A nanobody against ribosomal RNA large subunit methyltransferase H

The surface this nanobody covers is a patch of helices and loops where arginines and histidines lie among leucines and a tryptophan. It belongs to ribosomal RNA large subunit methyltransferase H from Paramagnetospirillum magneticum.

Target sequence: MRLLIAAVGKAKAGPEQDLFRQYCRRLSPPPVLKEVEEKRPLAGPQLKAREAELLLATLPEGAKVVALDEKGRDIGSVDFAHRLRDWRDSGCQDVAFLIGGADGHGDAVRERADLLLSFGRMTWPHMLVRALLAEQLWRAHSILTGHPYHRP

Starting nanobody: EVQLVESGGGLVQPGGSLRLSCAASGFTFDETPMSWVRQAPGKGLEWVATIFLDDSDKDYVDSVKGRFTISRDNAKKSLYLQMNSLRAEDTAVYYCAKEPEFLSPELYRGQGTLVTVSS

Predicted complex (target, then binder):
């Protein structure tokens, strides 16, 4: 199962990006990161709609799509791992994780997503969200393989 | 063809030490996370330790932390497990394992090497 992480905005060097890369390097094959950015000075709903277009254009054909959204489902790490396992068992070859801009996802992303996923009710910096996602992907792998990283 | 050959097992007294080795071939070793797993008599497989792409990134099961050290030599395509302060409960067949791809059910492991810790 191949992993794509498509994110609005370009990462800066720093501890958040270092942590993201560390967890990605634990995964085999590592997730592919694609960064998208609208360079025109759009605002509000126009920017969200354009960012949604850019994110959706990154998707492999037939991919399962997870949109990271504060209004999404707040599921536990075991349930997250089981969702990925079920997609694997159904023959899914690609899973894409979409991380929106500062104002969140446009409607096109929400309509396309197979799962709207929340990391809880708190607000997180977008660069830290990348690292949290990579950690949860490694945790999901460890849950399903019995690796000691995950402790109930 | 993936090949993993373990060595260095044997009989040792409690508190003793052993160093296990694993020779790997048939895949790109330096791009592949590697693990040791063990099977005690009459029990299932237990994950012992994982080393990722170099010696800077490692995980251990709690029962071996501070006693066991996993390491790798990418030039020699070799994986090692230094086992110190051995206990009777460490008695098992130890397997070198190639880490599976993300959520893959396949675990490639060797034939194993027996470690017996007995007074």
């Amino acid at each position: 199962m191949r992993l794509l992480i498509a994110a609005v905005g370009k990462a800066k060097a720093g501890p958040e990006q270092d942590l993201f890369r560390q967890y990605c390097r634990r995964l085999s094959p590592p997730p592919v990161l694609k960064e998208v950015e609208e360079k025109r000075p759009l605002a509000g709903p126009q920017l969200k709609a354009r960012e949604a277009e850019l994110l959706l254009a990154t998707l492999p054909e037939g991919a399962k799509v997870v949109a990271l959204d504060e209004k999404g489902r707040d599921i536990g790490s075991v349930d997250f791992a089981h969702r990925l396992r079920d997609w694997r068992d159904s023959g899914c070859q690609d899973v894409a994780f979409l991380i929106g801009g500062a104002d969140g996802h446009g409607d096109a992303v929400r309509e396309r997503a197979d799962l709207l996923l929340s990391f809880g009710r708190m607000t997180w910096p977008h660069m830290l969200v990348r690292a949290l996602l990579a950690e949860q992907l490694w945790r999901a792998h460890s849950i399903l393989t019995g690796h000691p990283y995950h402790r109930p | 063809e993936v090949q993993l050959v373990e060595s260095g097992g044997g009989l040792v007294q409690p508190g003793g030490s052993l160093r296990l080795s694993c020779a790997a071939s048939g895949f790109t070793f330096d791009e592949t996370p590697m693990s040791w797993v063990r099977q005690a008599p009459g029990k299932g497989l237990e994950w012992v330790a994982t080393i990722f792409l170099d010696d800077s990134d490692k995980d251990y099961v709690d029962s071996v932390k501070g006693r066991f050290t996993i390491s790798r030599d990418n030039a020699k395509k070799s994986l090692y497990l230094q086992m110190n302060s051995l206990r009777a409960e460490d008695t098992a067949v130890y397997y070198c394992a190639k880490e599976p791809e993300f959520l893959s059910p396949e675990l490639y492991r060797g034939q194993g090497t027996l470690v017996t810790v007995s007074s």

Every structure and every effect on binding here is computed rather than measured. Residues are numbered sequentially along each chain, not by an antibody scheme. Each mutant is compared with its parent, the best design so far.

Problem. The binder's Leu103, in CDR3, rests against target Leu84, His141 and Leu144, and its backbone hydrogen-bonds to Arg88 and His141. What is Leu103Gly likely to do to binding?

Solution. Likely nothing, so the parent stays. Glycine keeps only the backbone bond to His141. Other contacts shift, and gains such as a bond from binder Glu99 to target His147 may offset the losses.

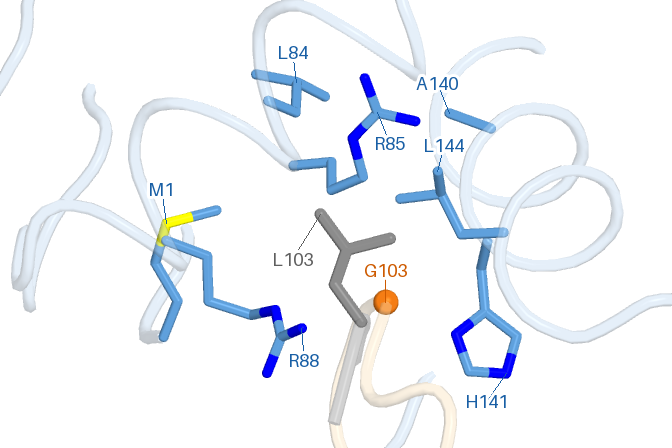
Leu103Gly near target Leu84, His141 and Leu144, with the old residue gray, the new one orange and the target blue. Throughout, dashed lines are the polar contacts of just the one model drawn; a bond that most other predictions lack is treated as absent in the text.

Problem. Glu106, in CDR3, makes no lasting contact with the target. Would the nanobody bind better or worse after Glu106Arg?

Solution. Neither; predicted binding is similar, and glutamate stays. Arginine finds no steady partner either, which probably explains why reversing the charge matters so little.

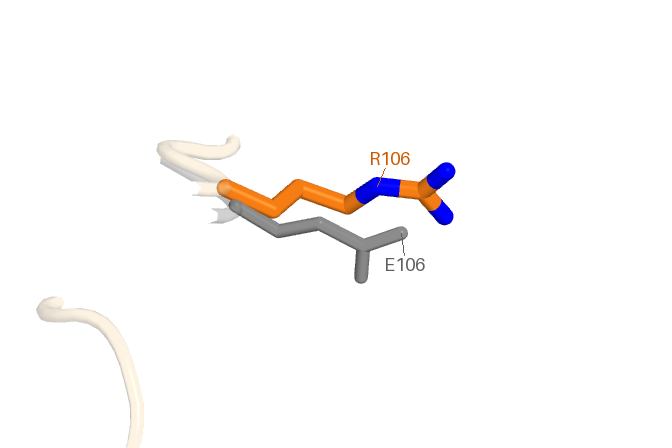
Glu106Arg, with no target residue close enough to draw.

Problem. Phe102, in CDR3, nestles among target Met1, Leu3, Leu27, Leu84, Leu137 and His141, and bonds backbone to backbone with Ser28. Might the Phe102Tyr mutant be expected to bind more poorly?

Solution. No; it is predicted to bind slightly better, and it becomes the parent. Tyrosine keeps those contacts and adds a hydrogen bond to the backbone of Leu137. Its hydroxyl seems to satisfy a polar group in a largely greasy pocket.

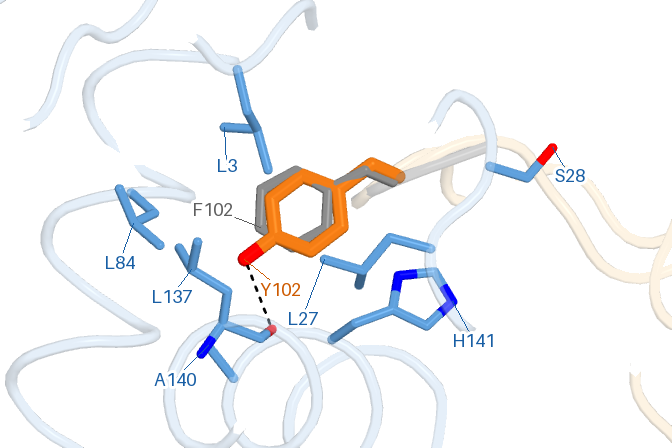
Phe102Tyr among target Leu3, Leu27, Leu84, Leu137 and His141.

Problem. Next door, the binder's Glu101 only grazes target Ser28 and His141. What would you expect Glu101Pro to do to binding strength, if anything?

Solution. Probably nothing, and it is not kept. Proline brushes the same residues and target Pro29, suggesting that the lost charge contributes little.

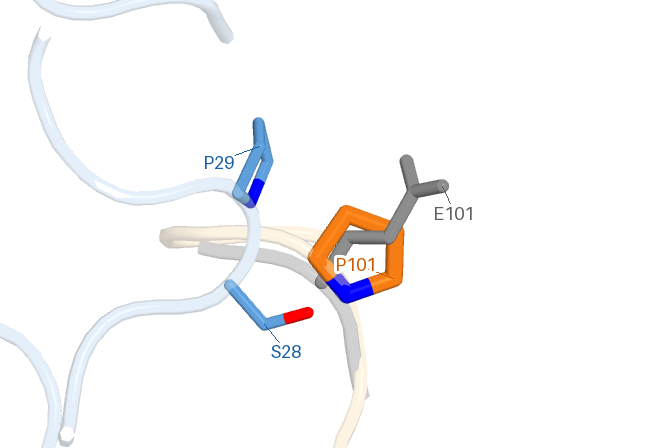
Glu101Pro beside target Ser28 and Pro29.

Problem. Phe52, in CDR2, lies against target Arg26 and Trp138. What does Phe52Glu do to the interaction?

Solution. It greatly loosens the predicted interaction, so phenylalanine stays. The mutant cannot be placed reliably on the target, leaving its contacts unknown. An acid near arginine may sound attractive, but it probably cannot replace a broad aromatic face against arginine and tryptophan.

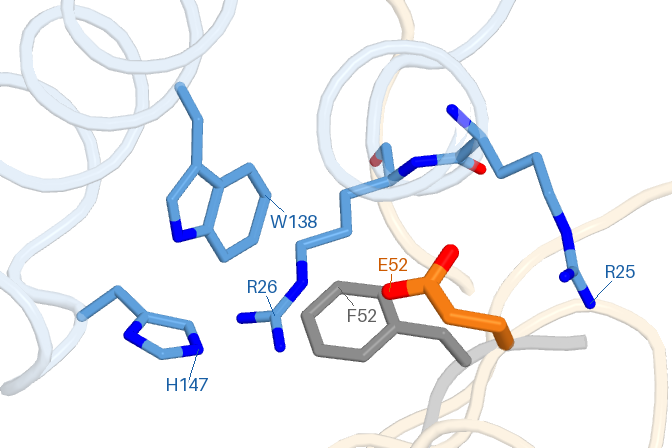
Phe52Glu with target Arg25, Arg26, Trp138 and His147.

Problem. Glu31, in CDR1, has no steady partner on the target. What is Glu31Leu likely to do to binding?

Solution. Likely very little, and the parent stands. Leucine just reaches target Ser28, while binder Thr50 loses its hydrogen bond to target His147. Position 31 seems too peripheral to reward a greasy side chain.

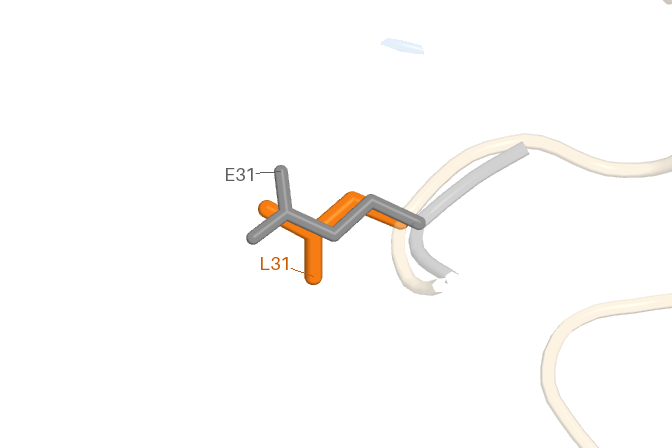
Glu31Leu, with no target residue near enough to show.

Problem. In CDR2, Thr50 touches and hydrogen-bonds to target His147, while Phe52 covers target Arg26 and Trp138. Would binding be better or worse after Thr50His and Phe52Trp together?

Solution. Far worse, by prediction, and neither is kept. No dependable bound arrangement emerges. Both replacements are larger and may crowd this patch, but we cannot assign the loss to either alone.

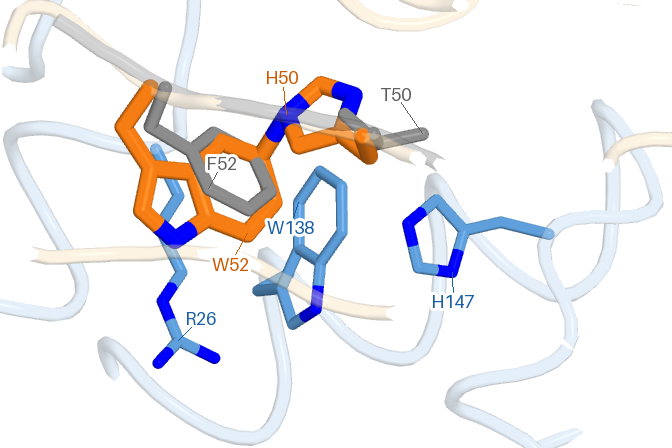
Thr50His and Phe52Trp with target Arg26, Trp138 and His147.

Problem. The binder's Tyr102 fills the leucine-rich pocket and bonds to the backbones of target Ser28 and Leu137. Might Tyr102Leu be expected to bind more poorly?

Solution. Yes, poorer binding is expected, and tyrosine stays. The mutant's placement is too uncertain to read contacts from. Greasiness alone appears insufficient, perhaps because leucine lacks the ring's reach as well as the hydroxyl.

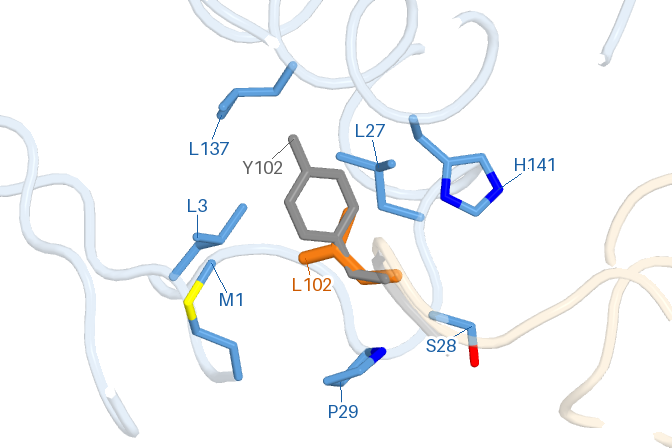
Tyr102Leu among target Met1, Leu3, Leu27, Leu137 and His141.

Problem. Return to the binder's Glu101, lightly touching target Ser28 and His141. What would you expect Glu101Ser to do to binding strength?

Solution. Probably nothing, so the parent is unchanged. Serine makes the same glancing contacts. With glutamate, proline and serine faring alike, this side chain seems to carry little of the interface.

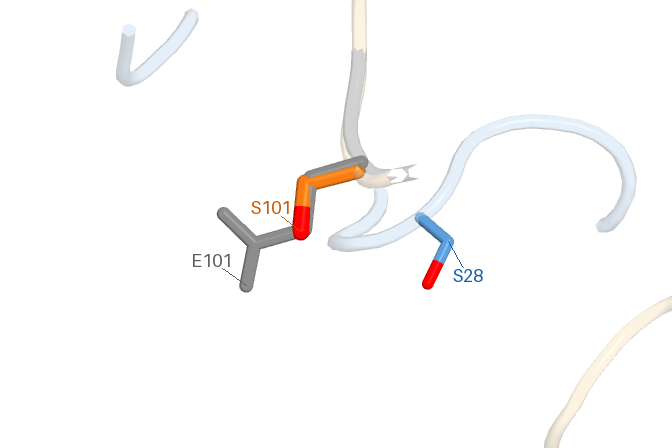
Glu101Ser beside target Ser28.

Problem. Ser104, in CDR3, skims target Thr145. What does Ser104Asp do to the interaction?

Solution. It loosens the modelled interaction and is dropped. Aspartate grazes target Arg88 and Thr145 without forming a salt bridge. Elsewhere, binder Trp47 and Thr50 lose hold of target His147 as new contacts appear at target Ser28 and Pro30. The acid may nudge the nanobody into a less favorable seat.

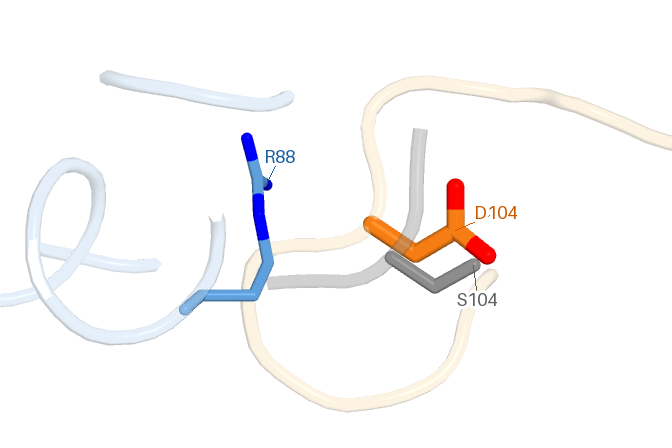
Ser104Asp near target Arg88.

Problem. Consider the binder's Tyr102 again, its ring surrounded by target Met1, Leu3, Leu27, Leu84, Leu137 and His141. What is Tyr102Asn likely to do to binding?

Solution. Likely diminish it, though this prediction carries some doubt; tyrosine is retained. Asparagine still touches Leu3 and Leu27 and bonds to the backbones of target Ser28 and Pro29, but loses the rest of the pocket. Those bonds apparently do not make up for the missing ring.

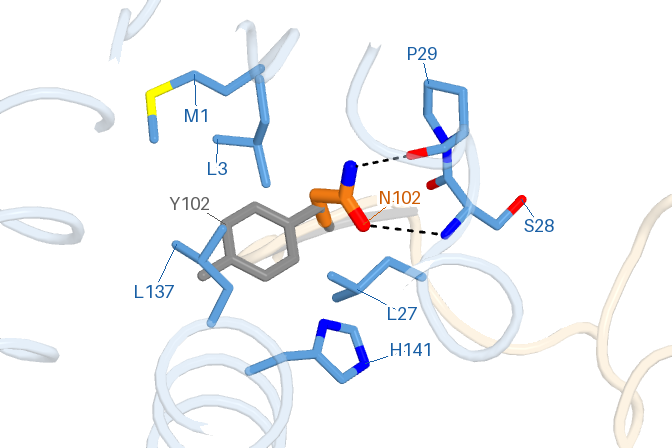
Tyr102Asn with target Leu3, Leu27, Ser28, Pro29 and Leu137.

Problem. Leu53, in CDR2, makes only faint contact with target Arg25. Would the nanobody bind better or worse after Leu53Glu?

Solution. Much worse, the prediction says, so leucine stays. The mutant has no trustworthy placement, and so faint a contact does not explain so large a loss. One possibility is that another acid is unwelcome in a loop already rich in aspartates.

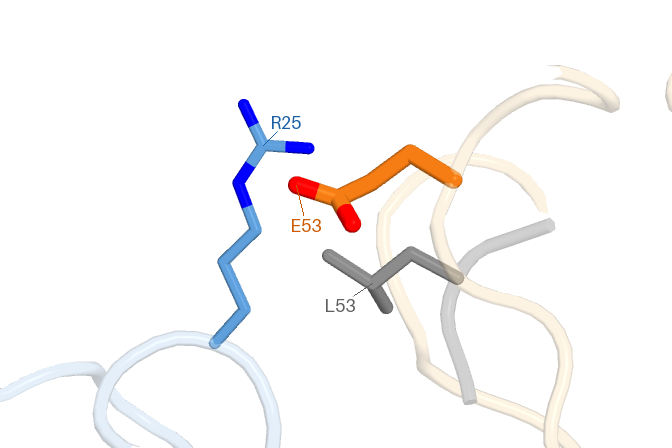
Leu53Glu beside target Arg25.

Problem. Glu99, in CDR3, just reaches target His141 and His147. Might the Glu99Leu mutant be expected to bind more poorly?

Solution. No; similar binding is expected, and the parent remains. Leucine brushes target Arg26, Trp138 and His141 without settling against them. The charge seems dispensable, and a greasy substitute brings no evident benefit.

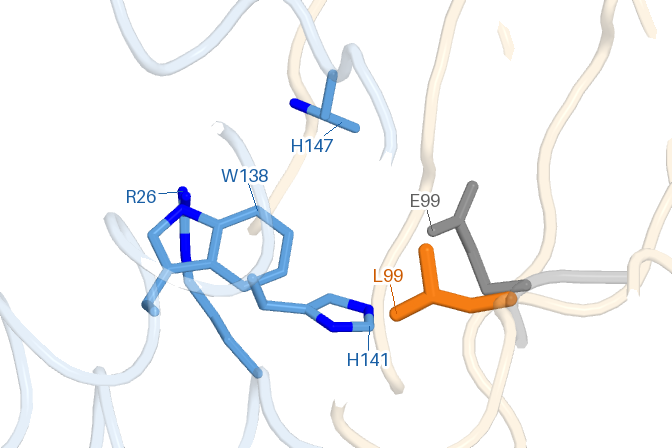
Glu99Leu with target Arg26, Trp138, His141 and His147.

Problem. Thr32, in CDR1, has no lasting target contact, and the binder's Glu99 still grazes target His141 and His147. What would you expect Thr32Tyr with Glu99Gln to do to binding strength?

Solution. Strengthen it, according to the prediction, and this double mutant becomes the parent. Tyr32 leans on target Ser28, while Gln99 hydrogen-bonds to Ser28 and the backbone of target Arg26. Unlike charged glutamate, glutamine can donate hydrogen bonds, which may suit this stretch. Neither mutation is tested alone, so the credit belongs to the pair.

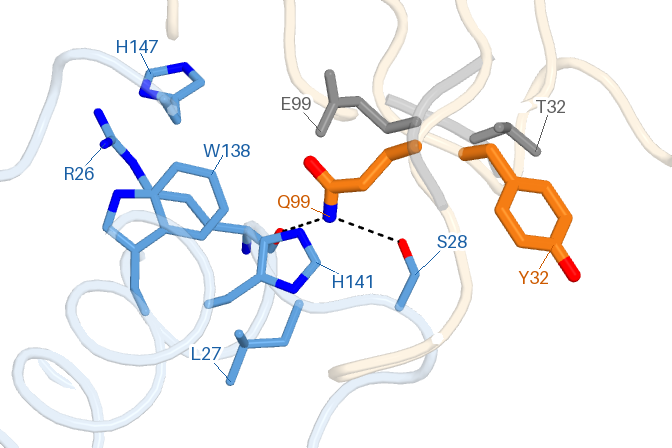
Thr32Tyr and Glu99Gln with target Arg26, Leu27, Ser28 and Trp138.

Problem. Pro105, in CDR3, lightly touches target Arg88. What does Pro105Thr do to the interaction?

Solution. It tightens the predicted interaction and is carried forward. Threonine only skims target Arg88 and Leu144, so the contacts do not explain the gain. Releasing proline's backbone constraint may help the loop settle.

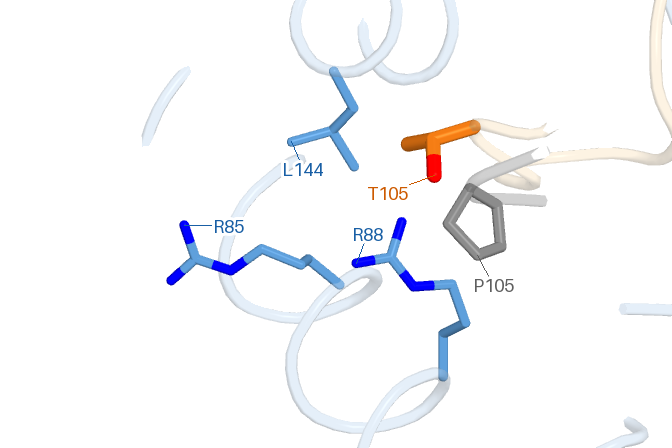
Pro105Thr near target Arg85, Arg88 and Leu144.

The best design overall carries Thr32Tyr, Glu99Gln, Phe102Tyr and Pro105Thr. It is predicted to bind far better than the starting nanobody, with moderate confidence in the modelled interface.

Final nanobody: EVQLVESGGGLVQPGGSLRLSCAASGFTFDEYPMSWVRQAPGKGLEWVATIFLDDSDKDYVDSVKGRFTISRDNAKKSLYLQMNSLRAEDTAVYYCAKQPEYLSTELYRGQGTLVTVSS

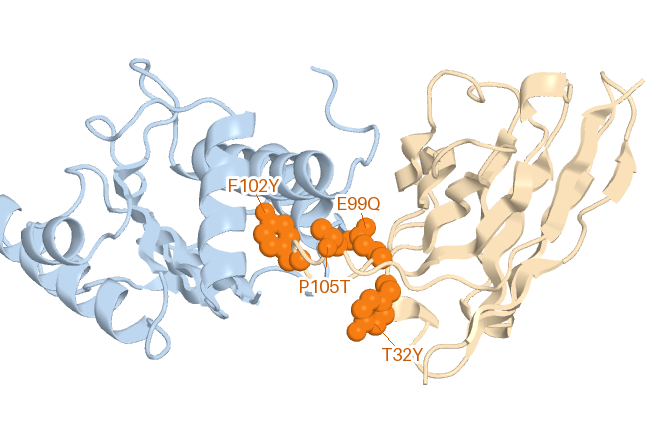
The final complex, with the target pale blue, the binder pale orange and side chains that differ from the start as orange spheres.

What, then, does this target want from a binder? In CDR3, the predictions favor an aromatic ring at 102 for the target's leucine-rich pocket, with a slight preference for tyrosine, which bonds to the backbone of target Leu137. They also favor Tyr32 and Gln99 as a pair, facing target Arg26 to Ser28, and threonine over proline at 105.

In CDR2, they favor keeping Phe52 against target Arg26 and Trp138, and Leu53 beside target Arg25. The final model also has binder Asp57 and Asp59 forming salt bridges with target Arg26, and binder Trp47 and Thr50 holding target His147, though none of these four is tested alone.

Binder positions 31, 101, 103 and 106 tolerate the substitutions tried. The predictions discourage removing the ring at 102, enlarging 50 and 52 together, and placing acids at 52, 53 or 104, however inviting the nearby target arginines look.